Engineer: The target is Asp-hemolysin from Aspergillaceae, or possibly one domain of it: MSSKKWVSICLLNTMSSTLSIRNASLSWGKWHEDGDQDNEISNSEVDNKTARSNESVKINSCGREGSPSGTMGGFEIYDGETKIGKIHWDCPWGGDNEFVVDERDEGYMVDVGSWSSQDAIGTVQVAVDKLD

The starting design is an 84-residue minibinder: QKLTRRQRRRLRRNIERLFRLIKRMHARAATDPDLRESLEFFTAVRLRRFAELLDDDDRDLRALFRRLRAFFKENFPDDYAELV

The predicted pose of the binder on its target:
Amino acid sequence: MSSKKWVSICLLNTMSSTLSIRNASLSWGKWHEDGDQDNEISNSEVDNKTARSNESVKINSCGREGSPSGTMGGFEIYDGETKIGKIHWDCPWGGDNEFVVDERDEGYMVDVGSWSSQDAIGTVQVAVDKLD
Amino acid sequence: QKLTRRQRRRLRRNIERLFRLIKRMHARAATDPDLRESLEFFTAVRLRRFAELLDDDDRDLRALFRRLRAFFKENFPDDYAELV
């Protein structure tokens, strides 16, 4: 049985350079393979994910089964050594969800799609581009 | 407000870049639902922003934008209804 508290981030890189991830961490829940909540992965495995130009990468997190907790945490996105911004969420056992992009570099555009304030956050489309 | 020459050139470049991106990726998106959803979202957001920035007086740029919208409608018809 899977957790009903989850987030899936579909991160589309429209830059000409590679998008990378740093400082993935969770206060609650676990990371997992796309489409498989039973296949837990580590912070380090998330930090190793990249999206090449015109590709996407999925970042997935859910609550732990049998725990009255959801998922809360985040990661930072980078263009080489330049921090683009920080993606952070809270999908609590009770109460409203939160999904935020902050600490943004003015040289980049980060567009965030729809997400649910109740139950699971769901799949959030996030697109990243570099401004000229 | 009126766009400067530099702003107009930048907008044209961005419209052309988005057009090339969609042309390159829509075939891949046919077999990858997550990529399709991301591309649809990204394109819709960019089209909305371009529409806000377009100068009514620039016939060539408006024509290019309309071609991009037509291509988007043809390839992502469900999401086009939300855009218009």

How does it sit?

Analyst: Its first two helices lie against the target's strands and nearby loops. On helix 1, R13 and R17 form salt bridges with target D132, while L21, M25 and R28 gather around target N54. Helix 2 lays F41 and F42 across the strands, with R46 and R49 beside target D111. All structures and binding effects here are computed estimates, with no experimental test behind them.

Engineer: The opening round is S38->A. The binder's serine touches target L12 and hydrogen-bonds to Q125. What happens?

Analyst: The variant is predicted to bind more tightly and becomes the current lead. A38 keeps the L12 contact without the hydrogen bonds, and binder F41 now reaches target A127. A small, helix-favoring methyl group probably suits this spot beside a leucine.

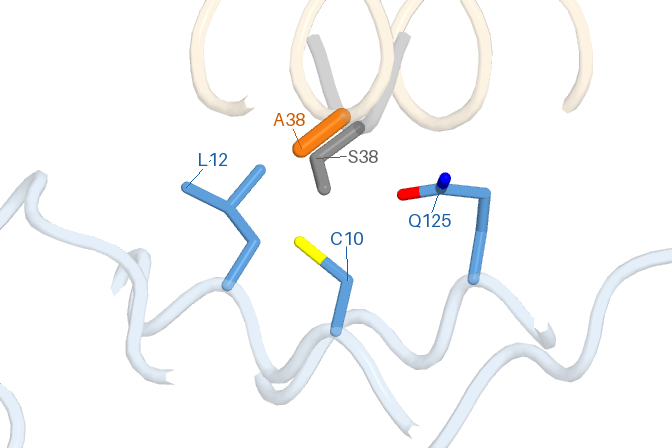
S38->A near target C10, L12 and Q125, with the old side chain gray, the new one orange and target residues blue. Only one of the repeated predictions is pictured each time, with dashes for its possible hydrogen bonds; some don't hold up in repeat predictions, and the text doesn't count them.

Engineer: Binder D34 forms a salt bridge with target K58, but also sits near the target's own negatively charged D34. What about D34->L?

Analyst: It ranks far worse, so the aspartate stays. No reliable pose emerges. The attraction to K58 may matter more than relief from the like charge.

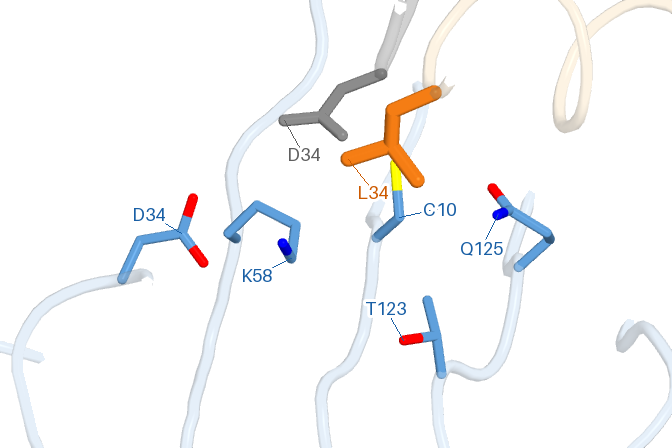
Binder D34->L with target D34, K58 and Q125.

Engineer: On helix 1, M25 rests against target N54. How does M25->Y fare?

Analyst: It is expected to be a much weaker binder and is dropped. Its placement is uncertain, but a rigid ring may not fit where flexible methionine does.

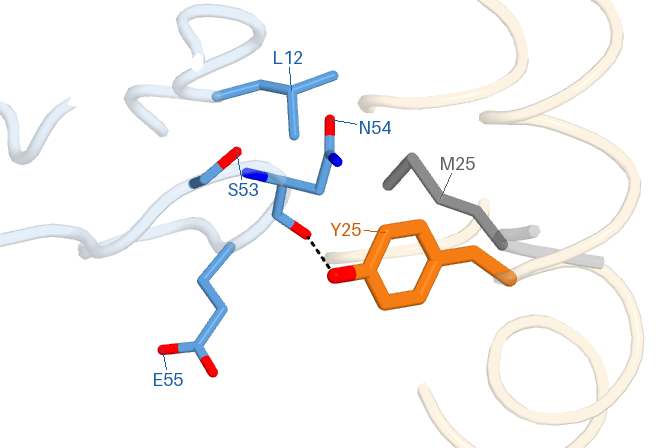
M25->Y beside target L12, N54 and E55.

Engineer: R28->H changes a binder arginine that hydrogen-bonds to the backbone of target N54 and pairs with E55. What follows?

Analyst: The mutation is predicted to destabilize the complex greatly, so R28 remains. There is no trustworthy pose to inspect. Histidine, shorter and mostly neutral, plausibly cannot reach the same partners.

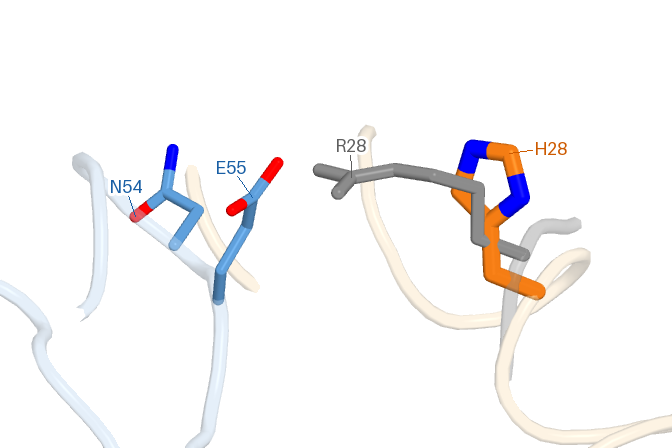
R28->H beside target N54 and E55.

Engineer: This round combines R46->A and D78->G. Binder R46 forms salt bridges with target D111 and D129, while D78, on helix 4, has no lasting target contact.

Analyst: The pair ranks far worse and is discarded. The model cannot place it with confidence. Lost charge pairing or a helix loosened by glycine could contribute, so this doesn't establish that R46 is essential.

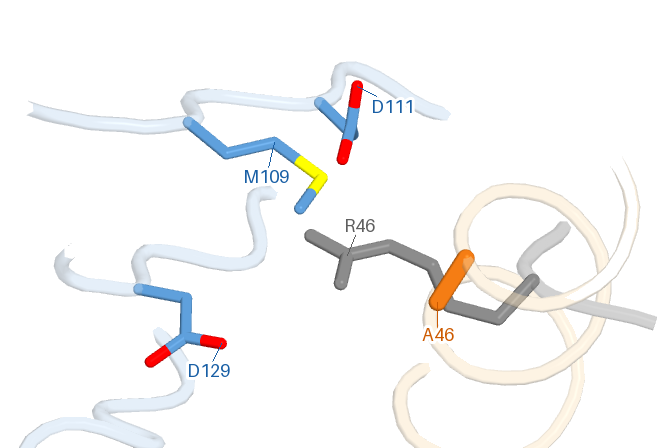
R46->A with target M109, D111 and D129.

Engineer: What about L21->V with F42->Y? Binder L21 touches target T14, and F42 lies against target L12, T14 and A127.

Analyst: Together they are predicted to boost binding, and both carry forward. Y42 keeps the ring's packing and adds a hydrogen bond to target D129. V21 has no persistent contact at this stage, while binder M25 gains target L12. The hydroxyl is an appealing explanation, though its effect isn't separated from the valine's.

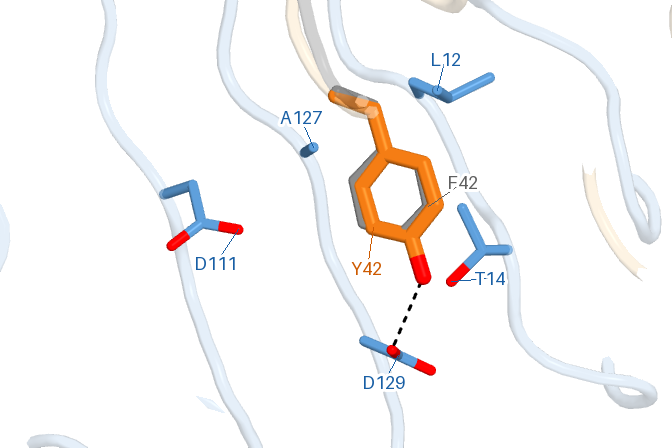
F42->Y among target L12, T14, A127 and D129.

Engineer: On helix 2, F41->L comes with R49->L. F41 covers target D111, V112, G113, Q125 and A127. R49 touches target M109 and pairs with D111.

Analyst: That design is predicted to bind far more weakly, and neither mutation is kept. No dependable arrangement emerges. Losing the broad ring, the salt bridge or both could be responsible.

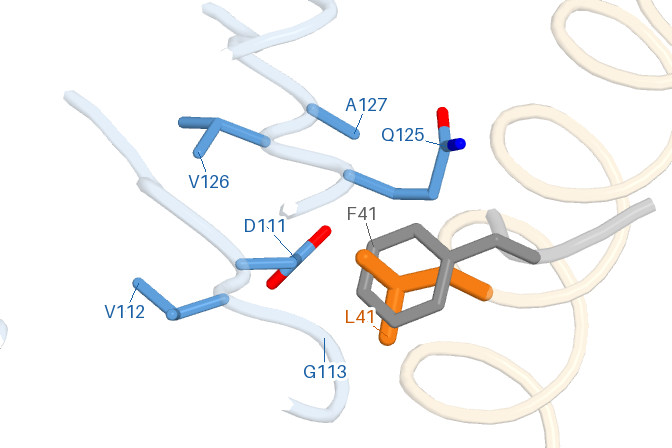
F41->L with target D111, G113, Q125 and A127.

Engineer: Next is R17->H with R46->S. In the current lead, R17 pairs with target D129 and hydrogen-bonds to the K130 backbone. R46 still bridges to target D111 and D129.

Analyst: This ranks better and becomes the current lead. H17 hydrogen-bonds to target D129 and the backbone of T14, while S46 has no regular partner. Compact histidine may fit this polar site well. Neither mutation can be credited alone, but the R46 salt bridges appear dispensable in this setting.

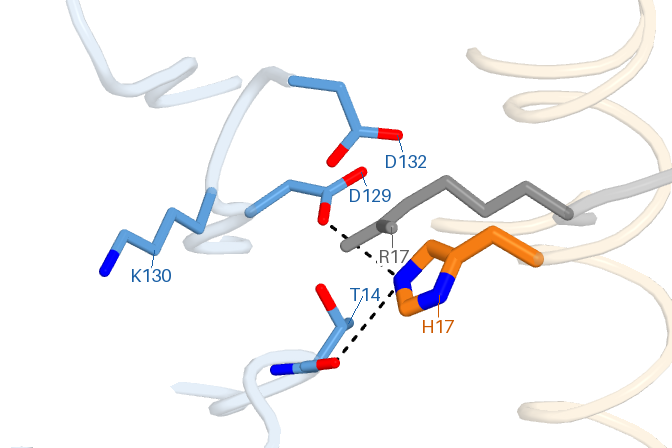
R17->H near target T14, D129, K130 and D132.

Engineer: Binder R36, on helix 2, makes no sustained contact with the target. Does R36->G matter?

Analyst: Predicted binding is about the same, and the current lead keeps R36. Glycine doesn't engage the target either, which probably explains the indifference.

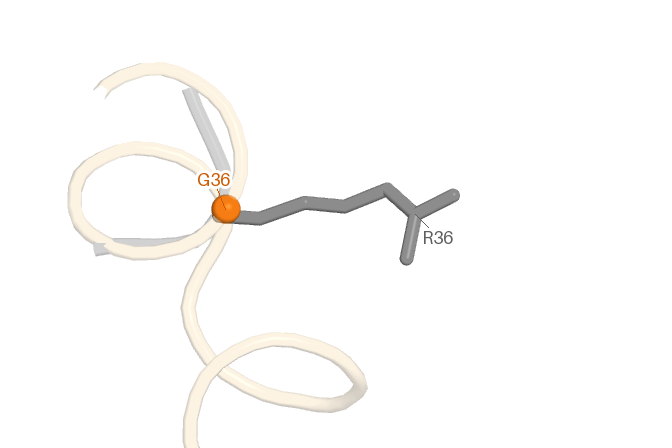
R36->G, with no target residue close enough to draw.

Engineer: And L68->M, on helix 3, where the leucine is also off the interface?

Analyst: It ranks about level and isn't adopted. Methionine stays off the target too, and one hydrophobic side chain presumably substitutes for the other.

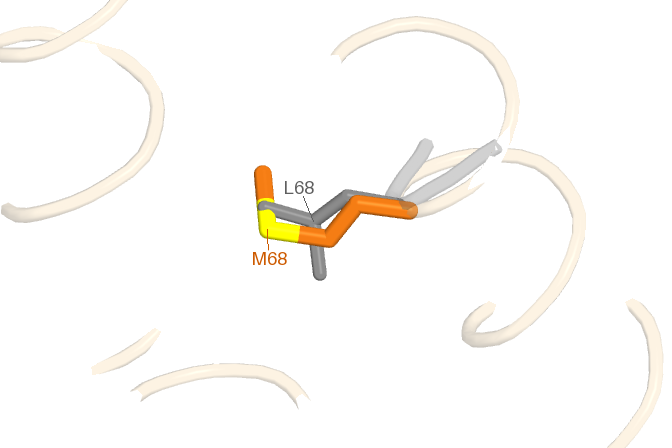
L68->M, with no target residue in drawing range.

Engineer: F71->Y is on the same helix, again at a residue without a steady target contact.

Analyst: The mutation is predicted to stabilize the complex and is retained. Y71 doesn't engage the target, although binder R24 now rests on target N54. The effect may be indirect, as the contacts don't really explain it.

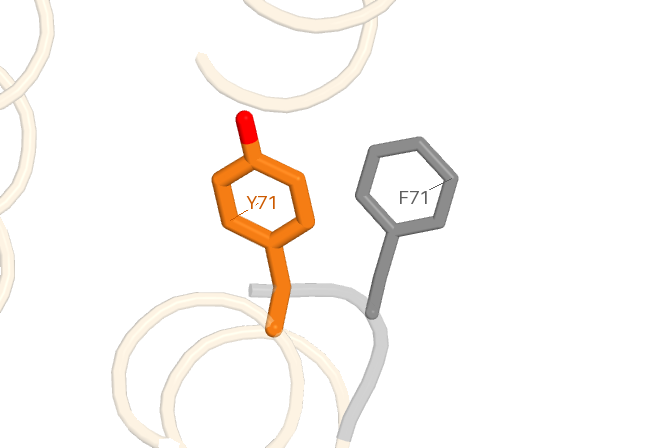
F71->Y, with no target residue near enough to show.

Engineer: How about R28->Y plus V45->I? Binder R28 holds the backbone of target N54 by a hydrogen bond, and V45 leans on target D111.

Analyst: They are predicted to diminish binding sharply, so both are dropped. I45 still touches D111, but Y28 has no stable contact. Given the histidine result, I suspect the lost backbone bond, though the bulkier isoleucine could contribute.

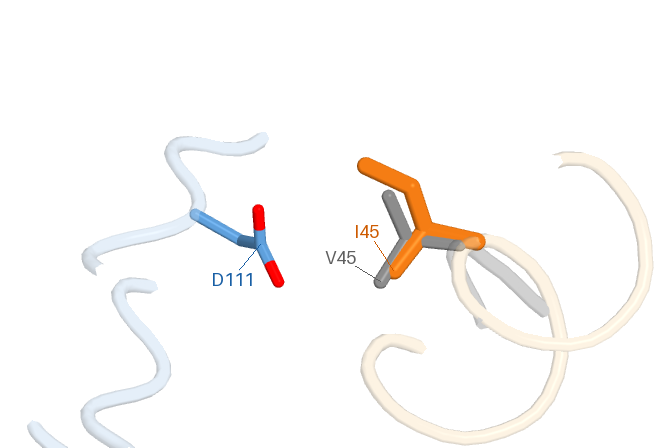
V45->I beside target D111.

Engineer: H17->R and Y42->F restore starting residues. H17 bonds to the backbone of target T14, Y42 covers target L12, T14 and A127, and both hydrogen-bond to D129.

Analyst: The reversion ranks far worse, leaving H17 and Y42 in place. R17 forms a salt bridge with D129 and F42 keeps the packing, but the histidine and tyrosine hydrogen bonds are gone. This patch seems to prefer those directed bonds to charge pairing alone, although each residue's share is unknown.

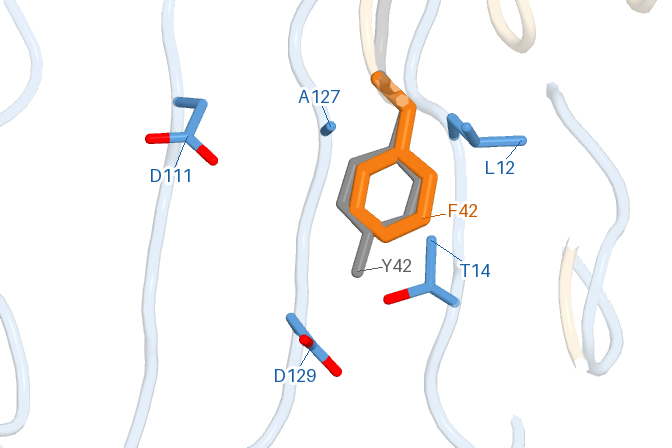
Y42->F among target L12, T14, A127 and D129.

Engineer: Binder M25 now touches both L12 and N54 on the target. What does M25->F do?

Analyst: It is predicted to bind much more weakly, and methionine stays. As with tyrosine, no convincing pose appears, which suggests that the ring's bulk or rigidity is the trouble.

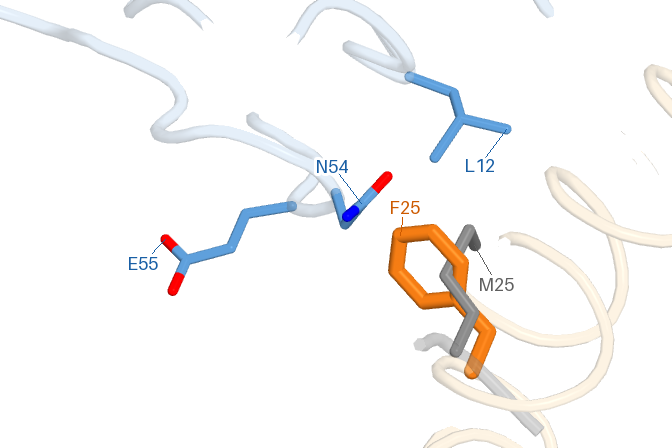
M25->F beside target L12, N54 and E55.

Engineer: And A38->R, where the binder's alanine sits against target L12?

Analyst: A far weaker binder is expected, so A38 is kept. The variant has no reliable placement of its own. Arginine is probably too large for a spot where the helix runs close to the strands.

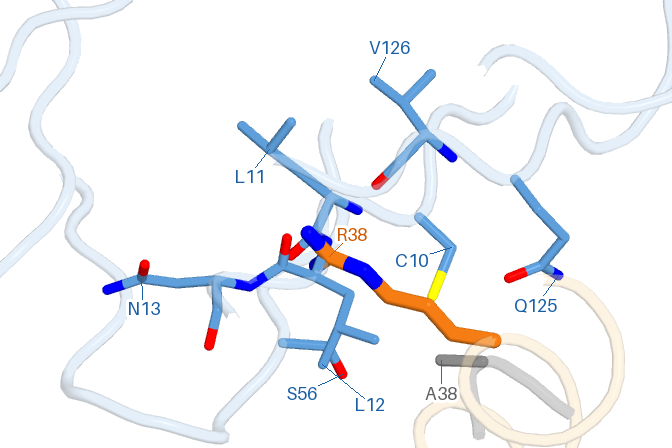
A38->R laid onto the earlier design's pose, near target C10, L12, S56 and Q125.

Engineer: F41->W alters the binder ring spanning target D111 through G113, Q125 and A127. How does it rank?

Analyst: Worse, and it isn't carried forward. Tryptophan keeps those contacts and adds target V126, while binder R28 and D34 gain contacts with target E55 and K58 respectively. However, H17 loses its bond to the target's T14 backbone, and V45 leaves target D111. The larger ring may shift the binder at a net cost.

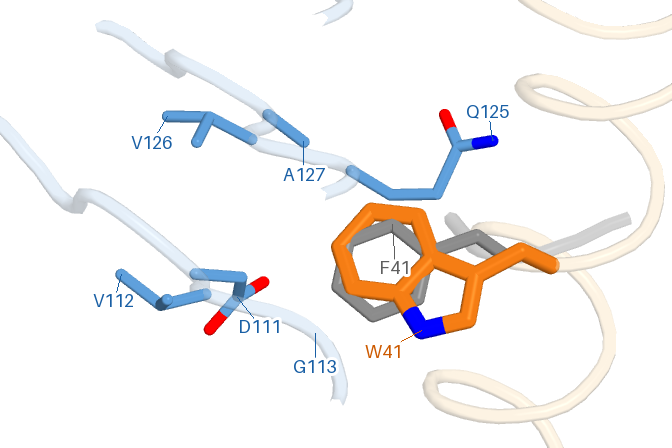
F41->W with target D111, G113, Q125, V126 and A127.

Engineer: What about F41->V, replacing that same phenylalanine on that same patch?

Analyst: It is predicted to destabilize the complex severely, so F41 remains. The pose is unresolved. Valine likely covers too little of the surface, and its branched shape is less suited to a helix.

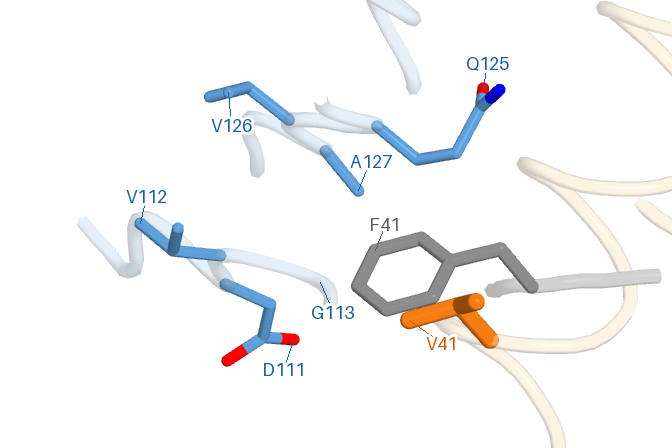
F41->V with target D111, G113, Q125 and A127.

Engineer: On helix 1, N14->S comes with R24->D. Binder N14 has no consistent target contact, and R24 lies against target N54.

Analyst: This is expected to be a stronger binder and becomes the current lead. D24 keeps the N54 contact and adds a hydrogen bond, while S14 stays off the target. Binder H17 also gains packing and further hydrogen bonding with target T14. A short carboxylate may suit the asparagine's amide, but the gain belongs to the pair.

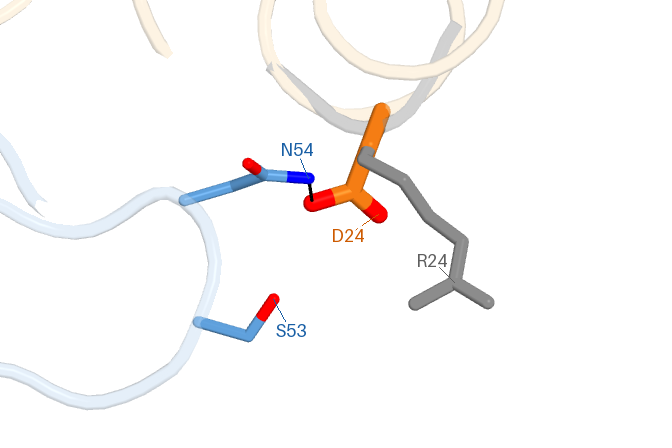
R24->D beside target S53 and N54.

Engineer: What of E16->Q with M25->T? Binder E16 has no steady partner on the target, and M25 contacts target L12 and N54.

Analyst: The pair is predicted to diminish binding and is set aside. Q16 remains unengaged. T25 loses L12 and only grazes N54, and binder D24 loses its packing against N54 too. Threonine is probably too short, though E16->Q can't be ruled out.

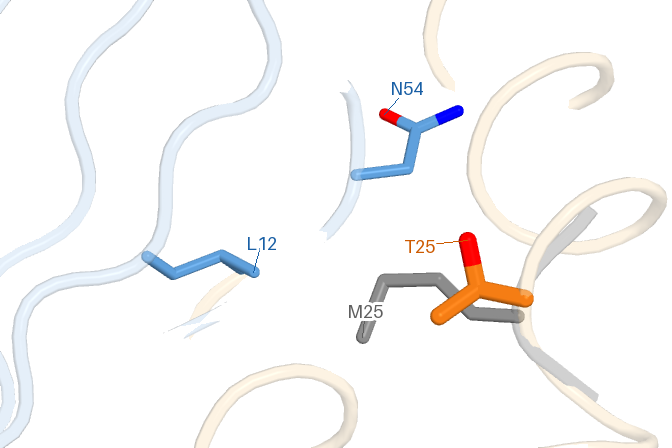
M25->T beside target L12 and N54.

Engineer: Which design comes out best overall?

Analyst: The one carrying N14->S, R17->H, L21->V, R24->D, S38->A, F42->Y, R46->S and F71->Y: QKLTRRQRRRLRRSIEHLFRVIKDMHARAATDPDLREALEFYTAVSLRRFAELLDDDDRDLRALFRRLRAYFKENFPDDYAELV

It ranks far better than the start, and its interface is modeled with confidence.

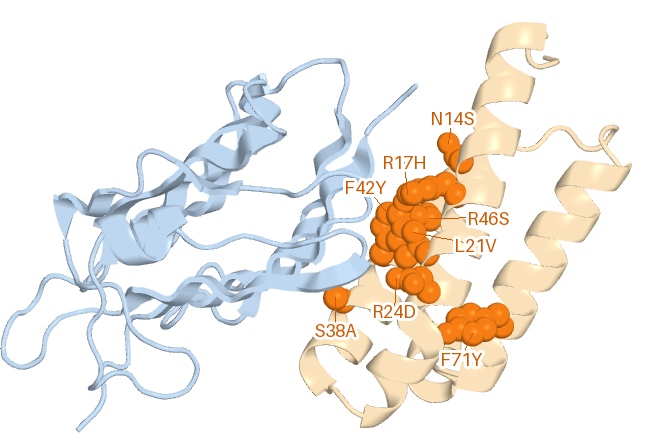
The whole final complex, with the target pale blue, the binder pale orange and side chains that differ from the start as orange spheres.

Engineer: So what does this target want from a binder?

Analyst: The predictions favor closely fitted packing, surrounded by well-placed polar groups. On helix 2, that means a small alanine at 38 against target L12, phenylalanine at 41 across the patch around target G113 and Q125, and tyrosine at 42 reaching target D129. On helix 1, they favor flexible methionine at 25 between target L12 and N54, with aspartate at 24 and arginine at 28 hydrogen-bonding to N54, and histidine at 17 linking target T14 and D129. Support for positions 17, 24 and 42 comes only from paired mutations.

Around that center, the best model keeps salt bridges from binder R13, D34 and R49 to target D132, K58 and D111 respectively. The predictions argue against rings at 25, and probably short side chains there too, as well as arginine at 38, a smaller or larger residue at 41, leucine at 34 and a ring in place of R28. Added contacts at one position are worth weighing against what they displace elsewhere.